Designing a minibinder for primosomal replication protein N

The chemical problem at this site is that oily side chains on the target's strands lie beside arginine-rich loops, so a binder must accommodate both grease and positive charge within a small area. The target is primosomal replication protein N from a Burkholderiaceae bacterium, possibly a single domain of it, and the binder is a helical protein of 84 residues.

Target sequence: MNQLRIRGKPVAKSALRYTPAGIAVLEASFAHEATVTEAAAERTLTFEFAAIALGAVAQALDREPLGKPMTLEGFIAPRTRRSTRLVMHITEFKITD

Starting binder: MSVDEQRLYYMREFSLLLERIRRAEEANESEDEDIELHFQYIRIKAAGMRDKLEAAEPSEKPAAVAEARAILADVKRVLEFLES

This is the structural model for those sequences.
């Protein structure tokens, strides 16, 4: 199982581009803030993470302005098979206002 | 063919495609991020559609079969690009 659900605000987006096989791609950075419980203690998390969207989701995300809170669903994967850098692949998003 | 026979046909086609995708990715020597995105994209779409066909309720089968036809074409197109 590799499923991720996280809230974030887009703080940067690439231009919409198309791969050689014609797949729409959009890369973005999201700011995340949340309070979580770990080992019976609350922690405040504040960080940015890299994300990528493909196809129709990329086109939909391209239309959204920066700064709007979103609930993102997807999975994590390395950027390439050999990279230690992870990226969130967004498969679905909703504006959370 | 009946809708259920079509469902089983597409499930088999996606199983064959997933094995073909696996072999193509194994043979790939490129470290290009877009090439890897292509493999991830088609693997997820093929596996997801096969799972959807497997889980489809009777009332869902006609729509699932129609969706499977479109996804199969898309996956094959991208895979043929990757194999060229």

All the structures and binding effects we discuss are computed, and none is measured. Each step makes substitutions in the baseline, the best design so far. Residues belong to the binder unless identified as the target's.

We begin with E31K and L79I. E31, in a loop, forms a salt bridge with target R82, while L79 in helix 3 has no lasting target contact. Predicted binding is improved, and this becomes the baseline. K31 lies against R82 and makes a backbone hydrogen bond to it, and Q40 now reaches target L54. That salt bridge appears dispensable, though either substitution could account for the gain.

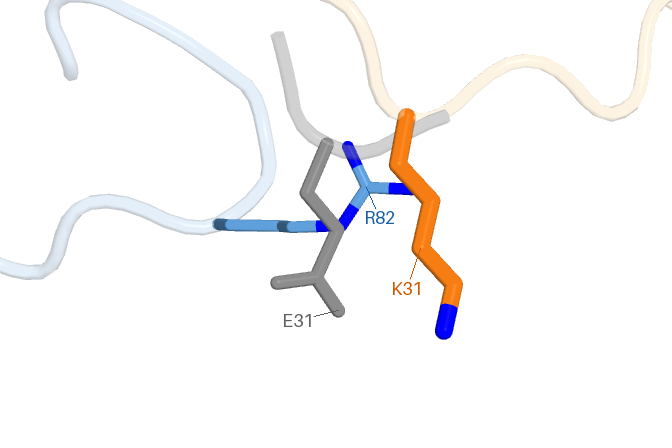
E31K beside target R82, with the old side chain gray, the new one orange and the target's residues blue. Each close-up shows one of several predicted models, with close polar atoms joined by dashes; only those that persist from model to model count as bonds in the text.

Next come E36W, L37Q and Y41F, all in helix 2. E36 binds the backbone of target R81 and pairs with target R82. L37 rests on target V25, I52 and L54, and Y41 on target I23 and L54. The result is a large predicted loss, with no reliable placement of the binder. Removing an acid from the arginine loop and putting an amide on an oily patch are both plausible causes.

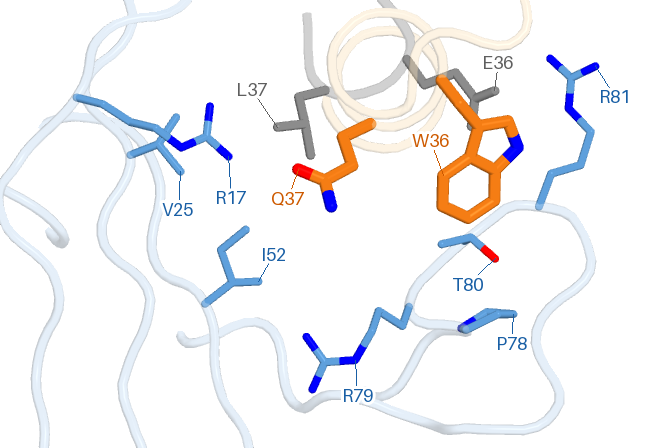
L37Q and E36W near target V25, I52, T80 and R81.

Now take K31E, E33A and Y41I. K31 and Y41 sit as before, and E33, in helix 2, pairs with target R79 and touches target T80. Predicted binding is sharply reduced, and again no dependable complex emerges. Alanine cannot make a salt bridge, and isoleucine may cover less surface than a ring.

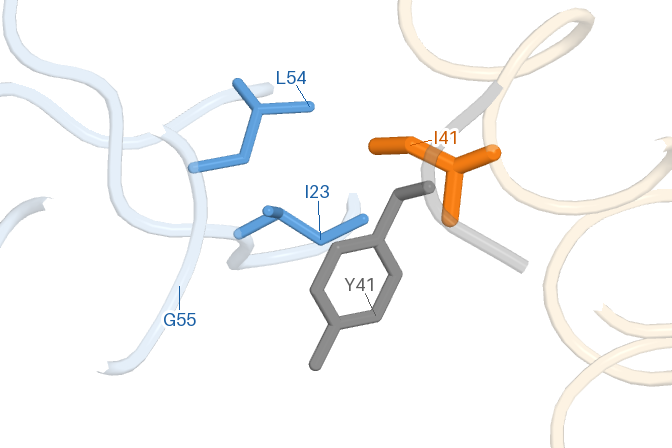
Y41I near target I23, L54 and G55.

The following step combines E36W, L37F and R77V. E36 holds the arginine loop, L37 the oily patch, and R77, from helix 3, hydrogen-bonds to the backbone of target A21. This is predicted to impair binding severely, leaving the binder's position uncertain. E36W has now appeared twice with this result, which makes it a suspect without proving it responsible.

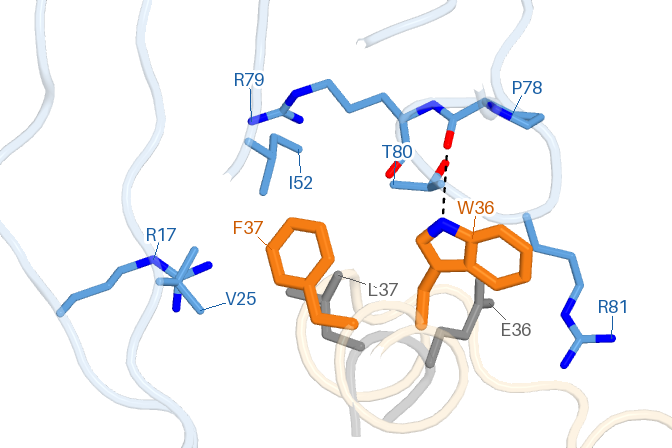
L37F and E36W near target V25, I52, R79 and R81.

We turn to H38D, R43K and A46S in helix 2. Only H38 keeps contact with the target, touching its T19, A21 and I23 and hydrogen-bonding to T19 and the A21 backbone. Here we get a predicted gain, and all three are carried forward. D38 keeps those hydrogen bonds but leaves I23, and I35 settles against target P20. A compact acid may suit this turn and the positively charged site, though the other substitutions could contribute.

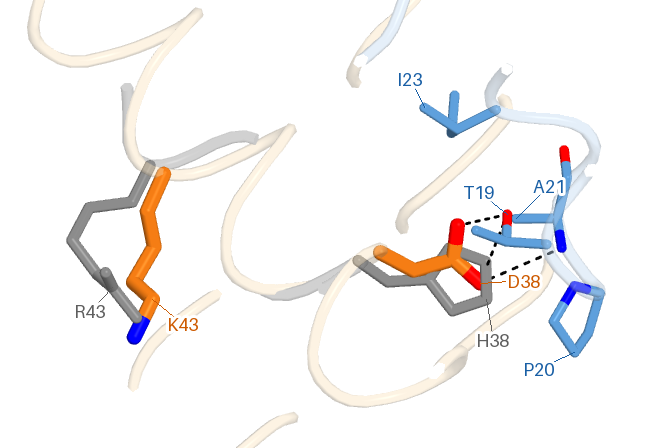
H38D and R43K, with target T19, P20, A21 and I23.

Consider E33R, D34W and Y41W. E33 pairs with target R79, D34 pairs with target R17 and touches target T19, and Y41 covers target I23 and L54. Predicted binding is reduced. W41 keeps the tyrosine's partners, and W34 spreads over target R17, Y18, T19 and V25. R33 finds target E27 but sits close to the like charge of R79, and E36 loses its hydrogen bond to target R81. The added surface apparently cannot repay the lost polar interactions.

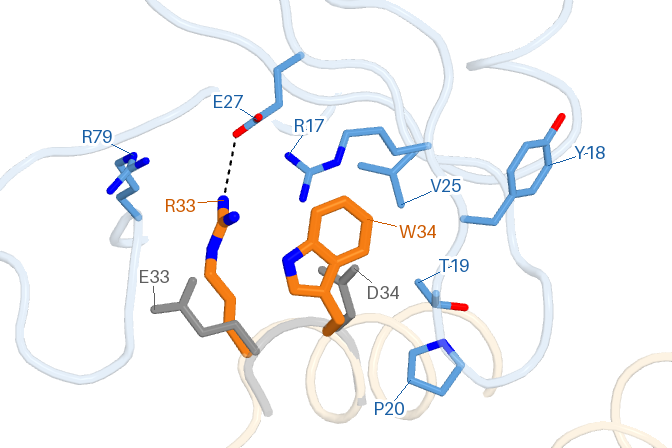
D34W and E33R near target R17, Y18, T19, E27 and R79.

Then we have I35F, R77L and F81V. I35 touches target P20, R77 has no persistent contact in this baseline, and F81, in helix 3, lies over target P20 and A21. Predicted binding is greatly reduced. F35 still meets P20, but V81 reaches only A21. Aromatic rings stack well on proline, so losing that arrangement may be the cost.

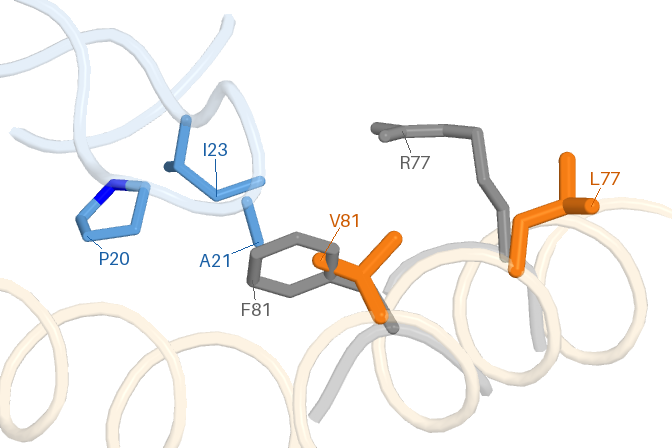
F81V and R77L near target P20, A21 and I23.

E33K and F81M change the partner of target R79 and the ring on target P20. Together they bring a large predicted loss. K33 pairs with target E27 but lies near target R17 and R79, while M81 touches only target A21. Charge repulsion and the uncovered proline could each contribute.

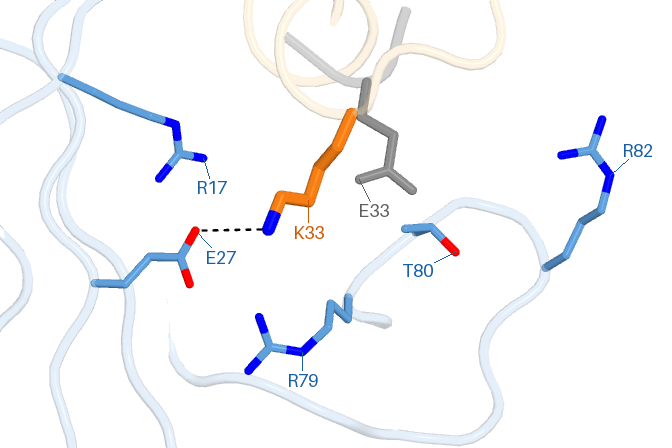
E33K among target R17, E27, R79, T80 and R82.

With R77Q and F81L, we replace an arginine that has no regular partner and, again, the ring over target P20 and A21. The pair is predicted to impair binding strongly. Q77 stays clear of the target, and L81 keeps only A21. Leucine, valine and methionine all miss P20, suggesting that oiliness without the ring's shape is insufficient.

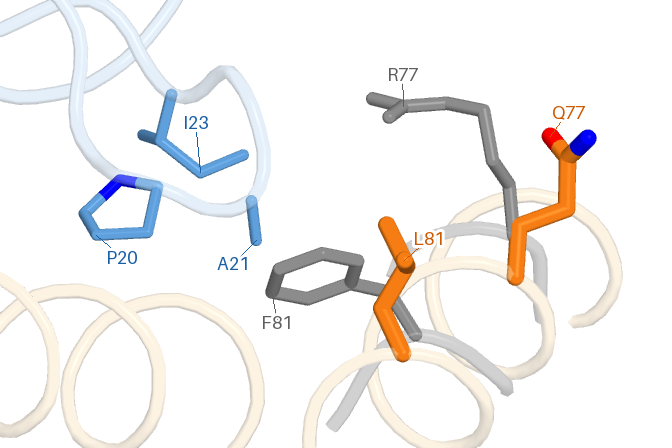
F81L and R77Q beside target P20, A21 and I23.

Next are L16A, K31E and D38T. L16 in helix 1 is off the interface, K31 makes its backbone hydrogen bond with target R82, and D38 holds target T19 and A21. The predicted loss is large. E31 merely touches R82, and T38 keeps only the hydrogen bond to T19. Both histidine and aspartate reached the A21 backbone, so threonine may be too short, though L16A could also weaken the binder's fold.

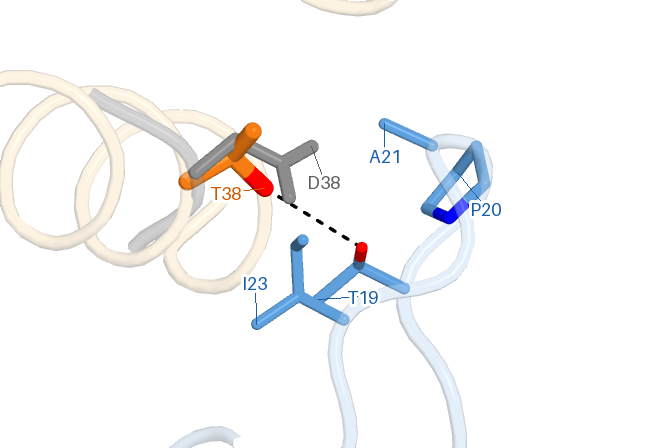
D38T beside target T19, P20, A21 and I23.

Now D34N, L37I and F81S alter the salt bridge to target R17, the leucine on the oily patch and the ring on target P20. Predicted binding is drastically reduced, and the model finds no convincing arrangement. Charge, side-chain branching and ring contact all change together, so we cannot separate their costs.

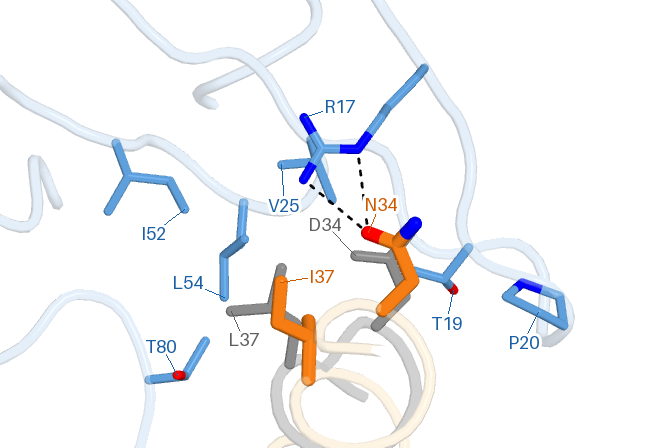
L37I and D34N near target R17, T19, V25, I52 and L54.

In I35Y, L37M and R77M, the outgoing I35 touches target P20, L37 spans target V25, I52 and L54, and R77 is unengaged. This step is predicted to impair binding heavily. Y35 stays on P20, but M37 loses L54. Incomplete coverage of the patch may matter, as may a bulky ring at 35 or the removal of R77.

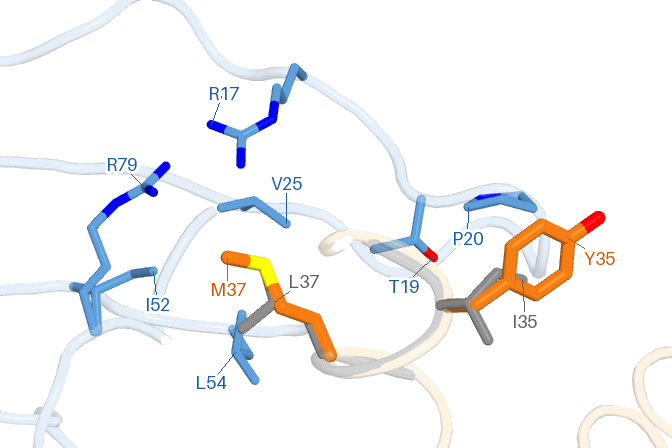
L37M and I35Y near target P20, V25, I52 and L54.

We move to I42A and K45M in helix 2, with S59E in helix 3. None of the original residues has a sustained target contact. Predicted binding is improved, and the baseline takes all three. The replacements also stay off the target, although V78 regains an earlier contact with target I23. The contacts do not really explain this gain.

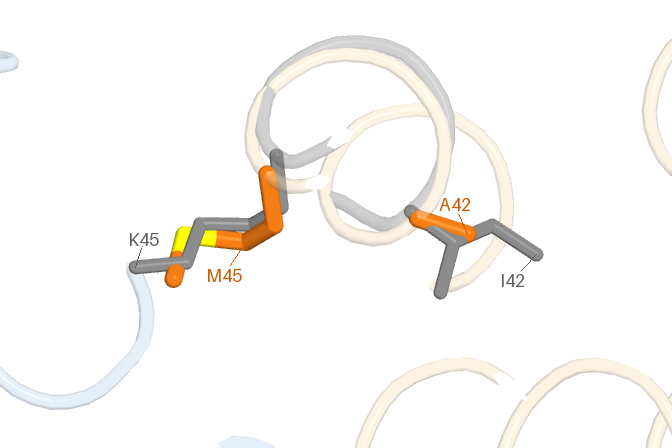
I42A and K45M, with no target residue close enough to be drawn.

Take E33R, E36D and Y41V. E33 pairs with target R79, E36 binds the backbone of target R81, and Y41 now covers target G55 as well as I23 and L54. We see a large predicted loss and no trustworthy complex. Reversing one charge, shortening an acid and removing a ring could each loosen helix 2 from the site.

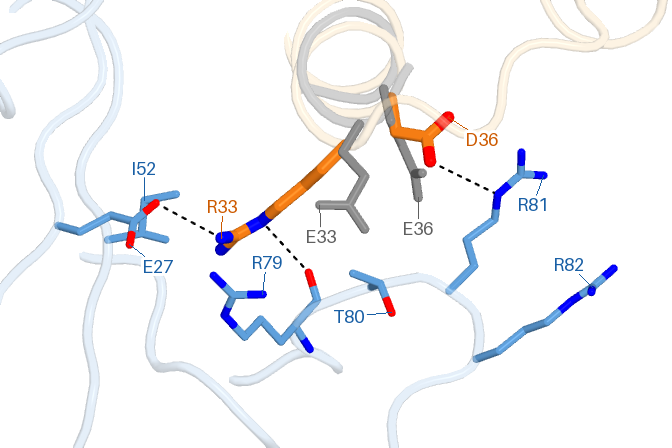
E33R and E36D near target E27, R79, T80, R81 and R82.

K31S, E33S and F81L replace residues that meet target R82, R79 and P20, respectively. Predicted binding is much reduced. S31 loses hold of the target, S33 only grazes target T80, and L81 again misses P20. The serines probably lack the reach, and at 33 the charge, to engage the arginine loop.

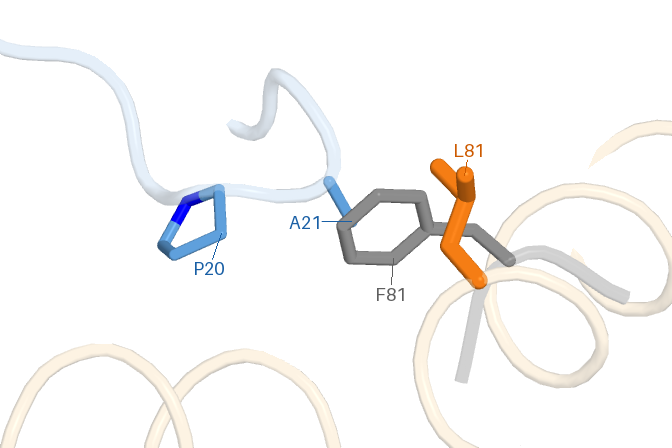
F81L beside target P20 and A21.

Now consider Q6E, E33D and L37F. Q6 in helix 1 is away from the target, E33 meets target R79 and T80, and L37 sits on target V25, I52 and L54. The step gives a predicted gain and is kept. D33 pairs with both R79 and target R82. F37 retains the oily contacts and extends to R79 and T80, while Q40 trades L54 for a hydrogen bond to the R79 backbone. The ring seems to link the patch to the loop, though no substitution is isolated. The earlier loss with L37F therefore more likely reflects its companions, E36W and R77V.

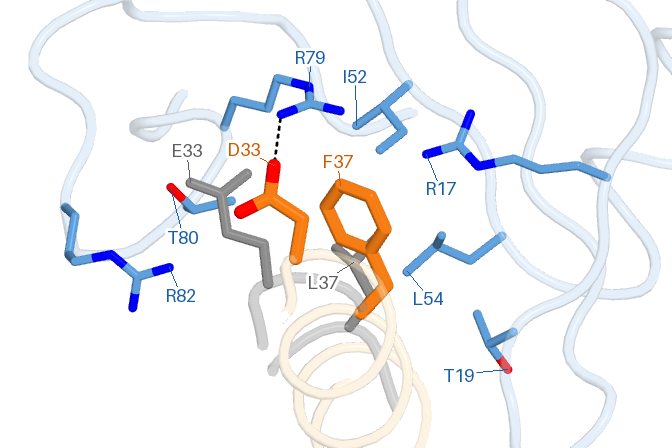
L37F and E33D near target I52, L54, R79, T80 and R82.

That design is the best overall, and its predicted binding is greatly improved over the start. It carries Q6E, E31K, E33D, L37F, H38D, I42A, R43K, K45M, A46S, S59E and L79I.

Final binder: MSVDEERLYYMREFSLLLERIRRAEEANESKDDDIEFDFQYAKIMSAGMRDKLEAAEPEEKPAAVAEARAILADVKRVIEFLES

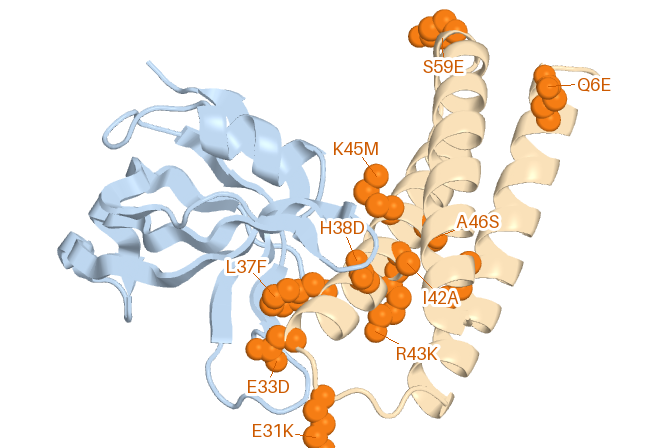
The final complex, with the target pale blue, the binder pale orange and side chains that differ from the start as orange spheres.

So what does this target want? The predictions favor acids along helix 2: D33 for target R79 and R82, D34 for target R17, and E36 for target R81. They favor a hydrogen-bonding aspartate at 38 for target T19 and A21, and lysine at 31, whose contribution may run through the backbone. For the oily surfaces they favor F37 over target V25, I52 and L54, Y41 over target I23 and L54, and F81 on target P20, supported by I35, I44 and V78. R77, which reaches the target A21 backbone again in the final model, is worth keeping.

They disfavor positive or neutral residues at 33, losing the acid at 34 or 36, a polar residue at 37, and nonaromatic residues at 41 or 81. Because the substitutions always came in groups, these preferences remain inferences, strongest where the same pattern recurs, as at 33 and 81.